# Fitting a minibinder to a viral tail protein

How can a small helical protein cover a greasy patch while accommodating the charges beside it? This site, on a tail protein from a viral metagenome, presents leucines, valines and aromatic rings alongside arginine and lysine. The binder has 73 residues in three helices.

Target: MAALDLVAEYVPFLRQLKDSGVKRVEFSGAGATLTEIAAAGASGTRIIITGGRMSANGADVVDIVSGASTVKDTLYFAGADTVSLPAGLEMTLDEAMSFDKTGAAVVIRGWVDYVTITDGQPLGIIGLAGRM

Starting binder: SSEEVEKILEALEGVPNMTLEEGIEVVRKSRDALEDAEKRATDENDALTYRFIRQVVSPLLKVLEEELREENQ

In silico complex, binder last:
């Protein structure tokens, strides 16, 4: 039964979540600059967003960036608003997570829940988890 | 507690050895037990962790439930 096997396939990942834990970090930034949200974890790990929100006080375009320059997602604010962060989004191996905003006058604030986990975990269902 | 969640994970490991209906019941009970573990957690990071584990288990349950519906067609 393929679906029952899928459940068991996720157990090592769920155990890693239990053992390492979800972390919450608050962030803020003004000005058009790259701002670190979370430092890279131990060698051989990735940062994965499990939840969070980002607020802007005006229209802006905000990139979620892995390392110095690798754009992982882009959040579009048509005006002052709050959006959910993309659960399941993973940074590149061994890299910090940052945001980079275009608007110099717009203030970005929020928080992210994340984990740092070893590479190779079965993460496909996390996108569905984020919609719940 | 971490110990309660480990027992839940051990139960989930056994699901491939079950019928689809039995596996659904175990996974449903696991989801509910994770919600209870989150509510009882005193550490904020533990609560966030158990919540996220439950949020992964919930769509797994939906995949199983859809498979059962398809078998009944």
């Amino acid at each position: 039964m393929a679906a029952l096997d899928l459940v068991a396939e996720y157990v090592p990942f769920l155990r890693q979540l239990k053992d390492s834990g979800v972390k919450r970090v608050e962030f803020s930034g003004a000005g058009a600059t790259l701002t670190e949200i979370a430092a890279a974890g131990a060698s051989g790990t990735r940062i994965i967003i499990t939840g969070g929100r980002m607020s802007a006080n005006g229209a802006d375009v905000v990139d979620i960036v892995s390392g110095a320059s690798t754009v992982k997602d882009t959040l579009y604010f048509a005006g002052a608003d709050t959006v959910s962060l993309p659960a399941g989004l993973e940074m590149t191996l061994d890299e910090a997570m940052s945001f980079d905003k275009t608007g110099a006058a717009v203030v970005i604030r929020g928080w992210v829940d994340y984990v740092t986990i070893t590479d190779g975990q079965p993460l496909g269902i996390i996108g569905l988890a984020g919609r719940m | 507690s971490s110990e309660e969640v480990e027992k839940i994970l051990e139960a989930l490991e056994g699901v491939p050895n079950m019928t689809l209906e039995e596996g659904i019941e175990v996974v449903r009970k696991s989801r509910d037990a994770l919600e209870d573990a989150e509510k009882r957690a005193t550490d904020e990071n533990d609560a966030l962790t158990y919540r996220f584990i439950r949020q992964v288990v919930s769509p797994l349950l939906k995949v199983l439930e859809e498979e059962l519906r398809e078998e009944n067609q």

All structures and binding outcomes here are computed predictions, not experimental findings. Each variant is made from, and compared with, the best design so far. Replaced residues always belong to the binder.

## Glu13Leu

Q: Glu13, in helix 1, touches target Val11 and forms a salt bridge with Arg15. Would leucine tighten or loosen the predicted grip?

A: Neither, likely. Leucine keeps the Val11 contact and loses the bridge, which seems dispensable.

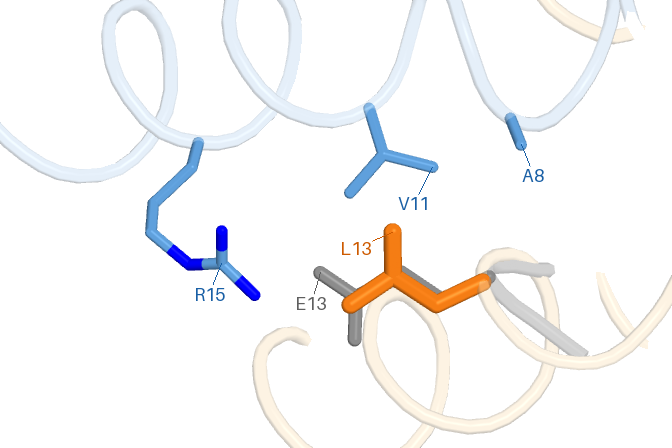
Glu13Leu near target Ala8, Val11 and Arg15, with the old side chain gray, the new one orange and target residues blue. Only one of the repeated predictions is pictured each time, with dashes for its possible hydrogen bonds; the discussion ignores those that don't recur across predictions.

## Glu6Ser

Q: Glu6, in helix 1, forms salt bridges with target Arg15 and Lys18. Does serine diminish predicted binding?

A: No, it is undiminished. Serine only hydrogen-bonds to Lys18. Water competes for exposed charges, which may explain why the bridges add little.

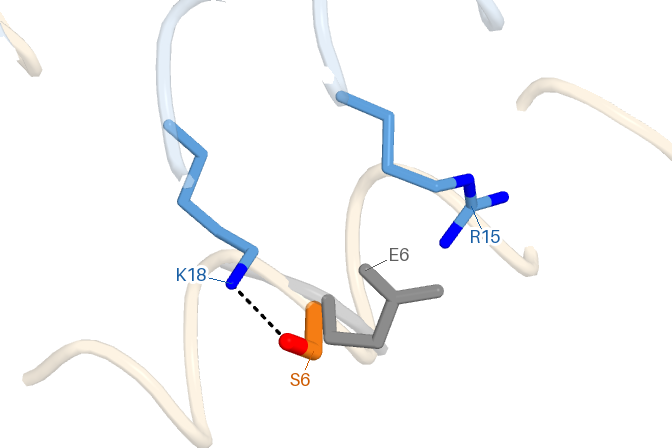
Glu6Ser near target Arg15 and Lys18.

## Phe52Leu

Q: Phe52, in helix 3, rests against target Leu17 and Thr50. Is the leucine variant predicted to be the better binder?

A: Yes, predicted better. Leucine keeps both contacts and adds Val22, while binder Asn45 reaches target Val22 and binder Val56 reaches target Ile125. A smaller hydrophobic group may let the helix settle more snugly. Phe52Leu is carried forward.

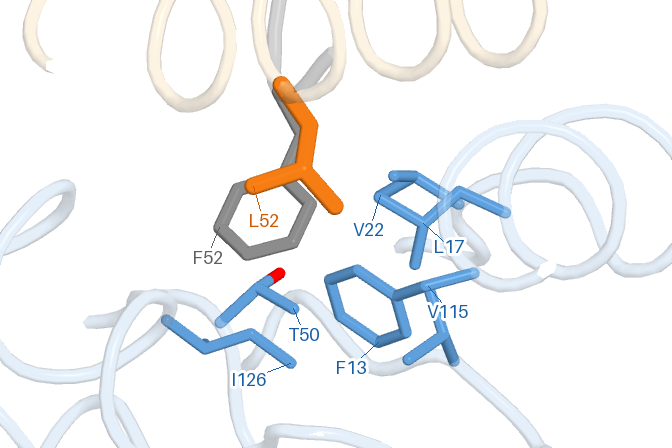
Phe52Leu among target Phe13, Leu17, Val22, Thr50, Val115 and Ile126.

## Glu6Asp + Ile53Met

Q: Glu6 pairs with target Arg15 and Lys18; Ile53, in helix 3, touches Leu17 and Lys18. Only variants that improve predicted binding are worth the budget. Does this one qualify?

A: It doesn't; modelled binding is flat. Aspartate keeps only the Lys18 bridge, and methionine adds Leu14. Its flexible chain appears to fit without a net benefit.

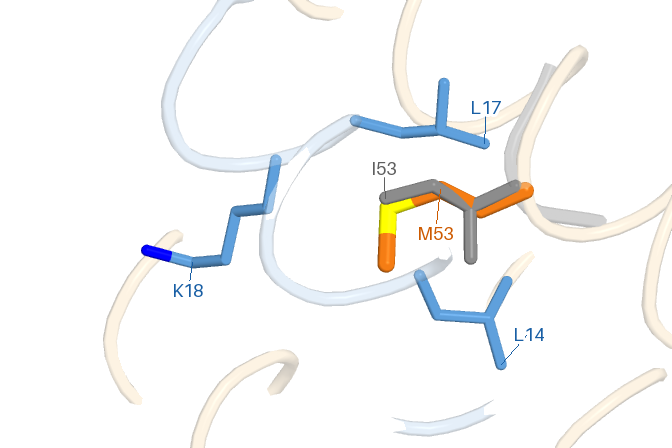
Ile53Met near target Leu14, Leu17 and Lys18.

## Asn45Asp + Leu64Val

Q: In helix 3, Asn45 touches target Val22, and Leu64 covers Ala3, Leu4 and Val7. Up, down or flat: predicted binding after these replacements?

A: Flat. Aspartate only grazes Val22 and Arg24, and valine loses Val7. Neither lost contact appears essential.

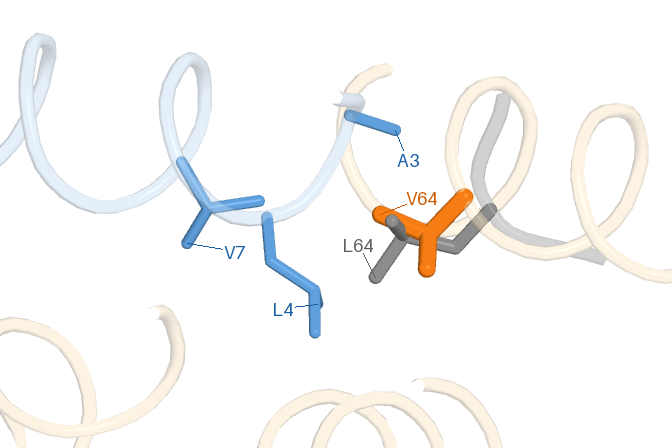
Leu64Val near target Ala3, Leu4 and Val7.

## Leu20Phe + Thr49Leu

Q: Leu20, in helix 2, touches target Leu4. Thr49, in helix 3, sits against Gly21 and hydrogen-bonds to the Val22 backbone. Is this variant a stronger predicted binder?

A: No, much weaker. Phenylalanine adds Met1. Leucine meets Leu17, Lys18 and Val22 but cannot make the hydrogen bond. That loss is a plausible cause, though the pair does not isolate it.

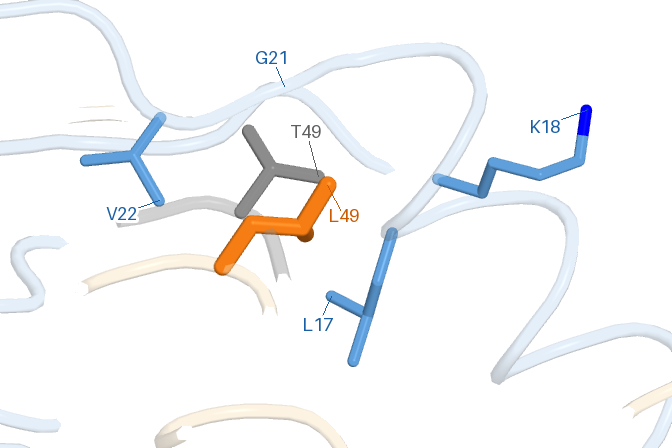
Thr49Leu near target Leu17, Lys18, Gly21 and Val22.

## Leu52Ala + Glu67Val

Q: Leu52 contacts target Leu17, Val22 and Thr50; Glu67, late in helix 3, brushes Ala3. Would these replacements tighten or loosen the modelled grip?

A: Loosen it greatly. Alanine reaches only Thr50, valine still just brushes Ala3, and binder Arg51 comes near the like-charged target Arg24. An underfilled hydrophobic pocket at 52 is the likelier culprit.

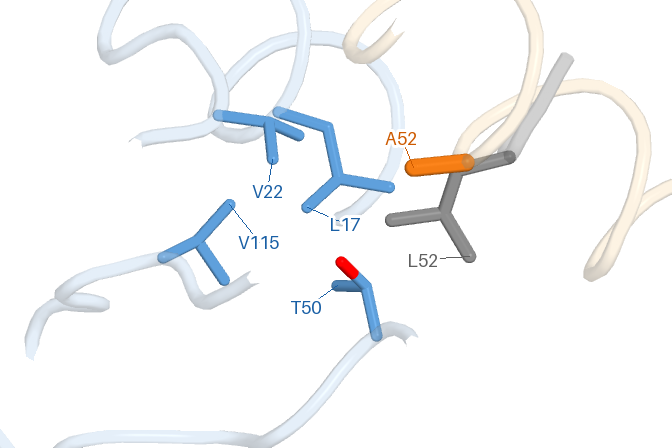
Leu52Ala among target Leu17, Val22, Thr50 and Val115.

## Ile53Trp + Leu64Phe

Q: Ile53 touches target Leu17 and Lys18, and Leu64 covers Ala3, Leu4 and Val7. Is predicted binding diminished with aromatic rings at both positions?

A: Yes, sharply. Tryptophan adds contact with Leu14 and a hydrogen bond to its backbone, and phenylalanine keeps leucine's partners. However, binder Glu6 and Leu9 stop packing against target Lys18, and binder Val27 leaves target Val7. Either ring may be wedging neighbouring residues away.

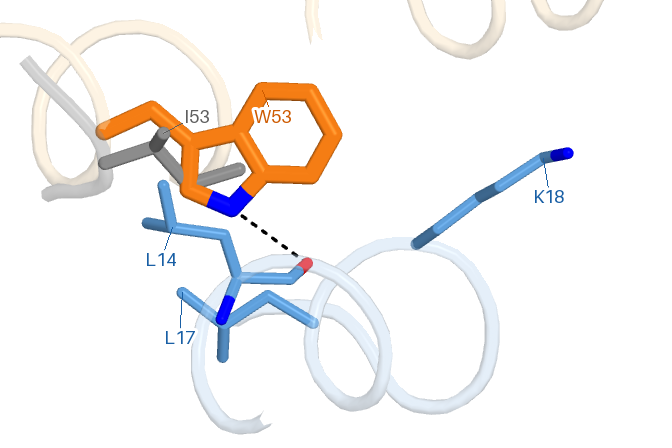
Ile53Trp near target Leu14, Leu17 and Lys18.

## Glu10Asp

Q: Glu10, in helix 1, has no lasting contact with the target. Is the aspartate variant predicted to bind better?

A: No, predicted comparable. Aspartate gains a salt bridge with target Arg15, again suggesting that charge pairs here are worth little.

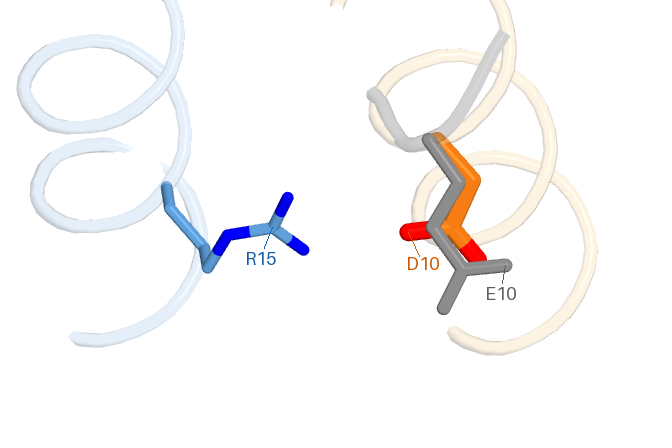
Glu10Asp near target Arg15.

## Thr49Leu

Q: Thr49 lies against target Gly21 and hydrogen-bonds to the Val22 backbone. If the budget covers only predicted improvements, does leucine alone qualify?

A: It doesn't; predicted binding falls steeply. Leucine touches Leu17, Lys18 and Val22, but the hydrogen bond goes, as does binder Asn45's contact with target Val22. This replacement suffices for a large loss, probably because the target's loop suits a small polar partner.

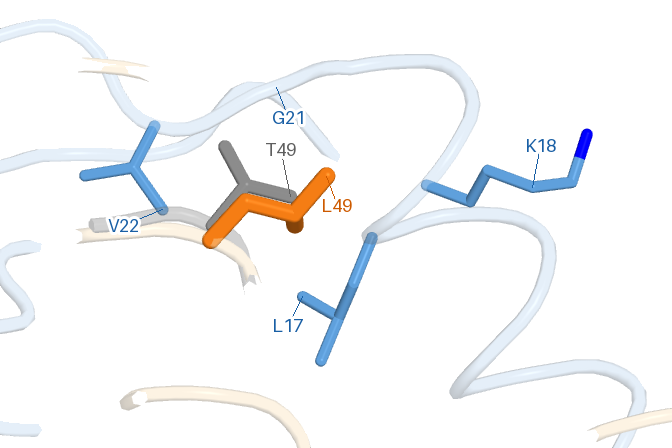
Thr49Leu beside target Leu17, Lys18, Gly21 and Val22.

## Glu6Gln

Q: Glu6 bridges to target Arg15 and Lys18. With neutral glutamine, is computed binding up, down or flat?

A: Flat. Glutamine hardly reaches either residue. As with serine, the charge seems optional.

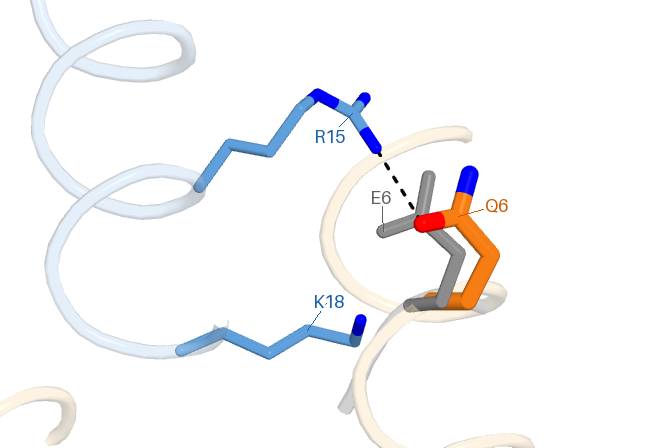
Glu6Gln near target Arg15 and Lys18.

## Val56Ile + Pro59Ile

Q: In helix 3, Val56 touches target Leu14 and Ile125, while Pro59 has no stable target contact in the best design so far. Is this variant predicted to be stronger?

A: Yes, stronger. Ile56 keeps valine's partners, and Ile59 lies against Ile125, Leu128, Ala129 and Met132. Fuller hydrophobic coverage may help, as may removing a proline from a helix, but the credit cannot be divided. Both replacements are carried forward.

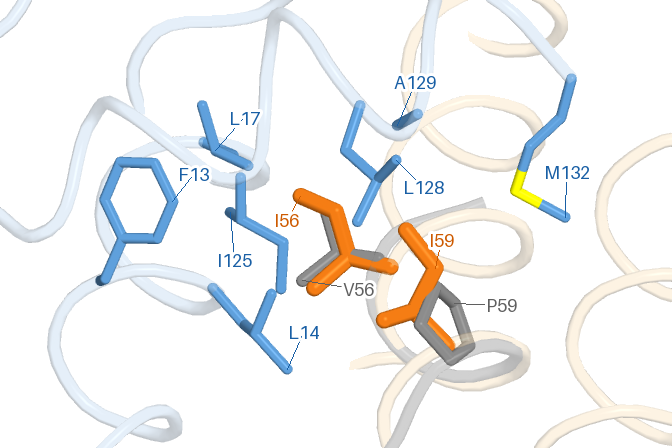
Val56Ile + Pro59Ile among target Phe13, Leu14, Leu17, Ile125, Leu128, Ala129 and Met132.

## Leu12Arg + Leu52Lys

Q: Leu12, in helix 1, touches target Val7; Leu52 touches Leu17 and Val22. Would two positive charges tighten or loosen the expected grip?

A: Loosen it greatly. Arginine only skims Val7, Val11 and Leu14, while lysine meets Val22 and Thr50 but loses Leu17. Placing charge against nonpolar surface is probably costly, at one position or both.

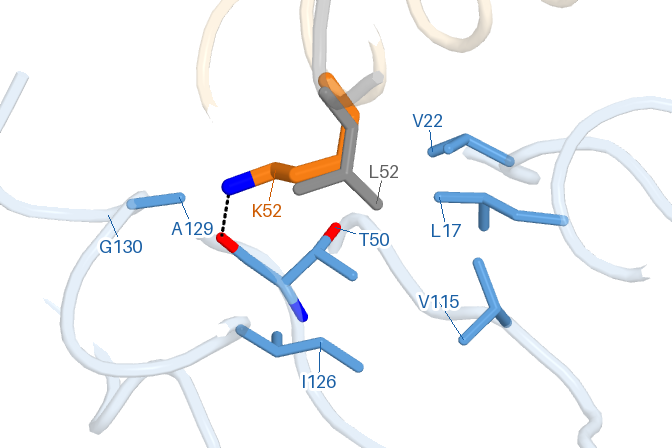
Leu52Lys among target Leu17, Val22, Thr50, Val115, Ile126 and Ala129.

## Glu67Asp

Q: Glu67 now rests on target Ala3. Does the shorter aspartate diminish predicted binding?

A: No, it is undiminished. Aspartate scarcely reaches Ala3, so this peripheral contact seems minor.

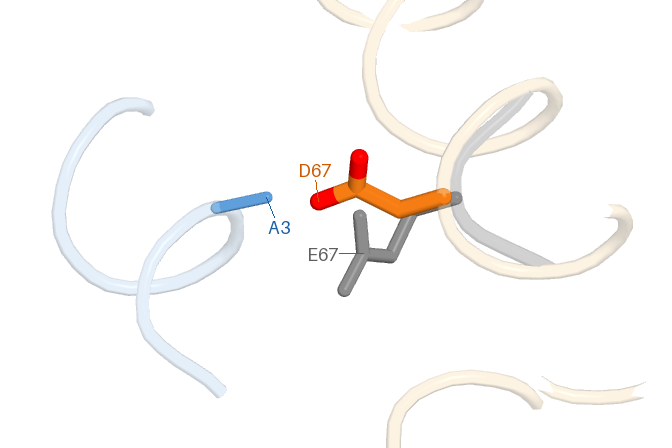
Glu67Asp near target Ala3.

## Ile59Val + Lys62Val

Q: Ile59 covers target Ile125, Leu128, Ala129 and Met132; nearby Lys62 grazes Met132. Are two valines predicted to bind better?

A: No, predicted comparable. Val59 retains isoleucine's partners, and Val62 stays marginal. A slightly smaller branched side chain apparently suffices at 59.

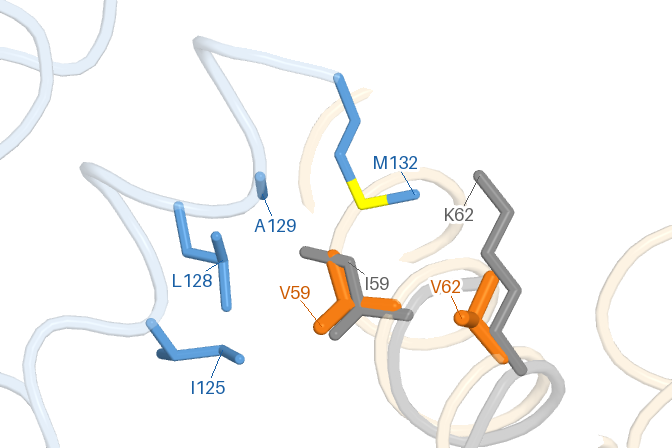
Ile59Val + Lys62Val near target Ile125, Leu128, Ala129 and Met132.

## Leu60Gly + Glu67Tyr

Q: Leu60, in helix 3, contacts target Leu6, Val7 and Tyr10; Glu67 touches Ala3. Does this variant earn a place in a budget reserved for predicted gains?

A: It doesn't; modelled binding is flat. Neither new residue keeps a regular target contact. The contacts do not explain why losing a well-packed leucine costs so little.

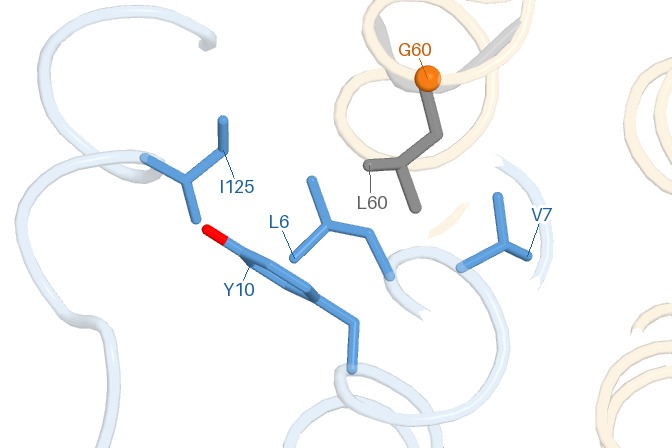
Leu60Gly near target Leu6, Val7, Tyr10 and Ile125.

## Ile56Phe + Leu64Met

Q: Ile56 touches target Leu14 and Ile125, and Leu64 covers Ala3, Leu4 and Val7. Up, down or flat for predicted binding?

A: Down. Phenylalanine reaches Phe13, Leu14, Leu17, Leu128 and Met132, but binder Ile59 loses target Ile125 and Ala129, and binder Ile53 loses target Leu14. Methionine loses Leu4. The ring may crowd its neighbours, though methionine could share the blame.

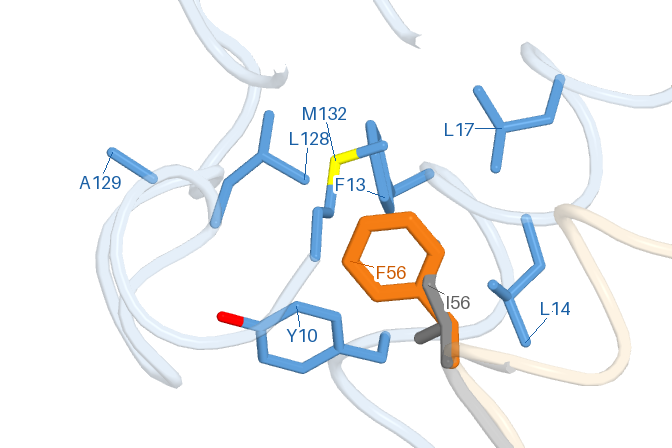
Ile56Phe among target Tyr10, Phe13, Leu14, Leu17, Leu128, Ala129 and Met132.

## What this target wants

The best design overall carries Phe52Leu + Val56Ile + Pro59Ile. It is predicted to bind far better than the starting binder, with a confidently modelled interface.

Final binder: SSEEVEKILEALEGVPNMTLEEGIEVVRKSRDALEDAEKRATDENDALTYRLIRQIVSILLKVLEEELREENQ

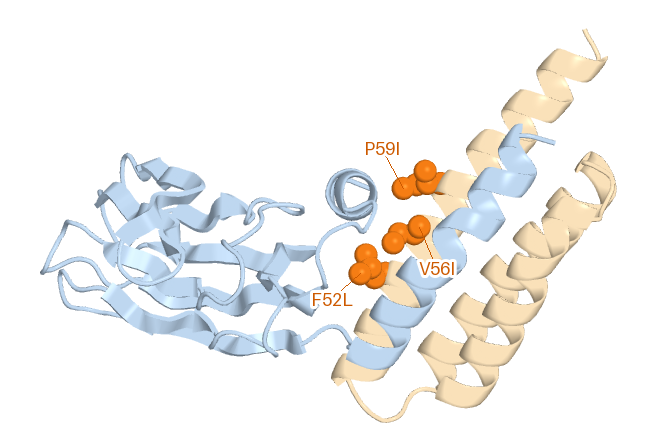
The final complex, with the target pale blue, the binder pale orange and the side chains that differ from the start as orange spheres.

The predictions favor medium-sized aliphatic side chains along binder helix 3: leucine at 52 against target Leu17 and Val22, isoleucine at 56 against Leu14 and Ile125, and isoleucine or valine at 59 against the target helix bearing Leu128. Isoleucine or methionine suits binder position 53. They also favor keeping binder Thr49, whose hydroxyl bonds to the target's Val22 backbone.

The replacements tried at binder positions 6, 10 and 13 suggest that salt bridges to target Arg15 and Lys18 matter little individually, and position 67 appears forgiving.

The clearest thing to avoid is leucine at binder position 49. Paired replacements also argue, less directly, against alanine at 52, positive charge at 12 or 52, and aromatic rings at 53, 56 or 64. In these predictions, a side chain that touches more of the target does not necessarily fit it better.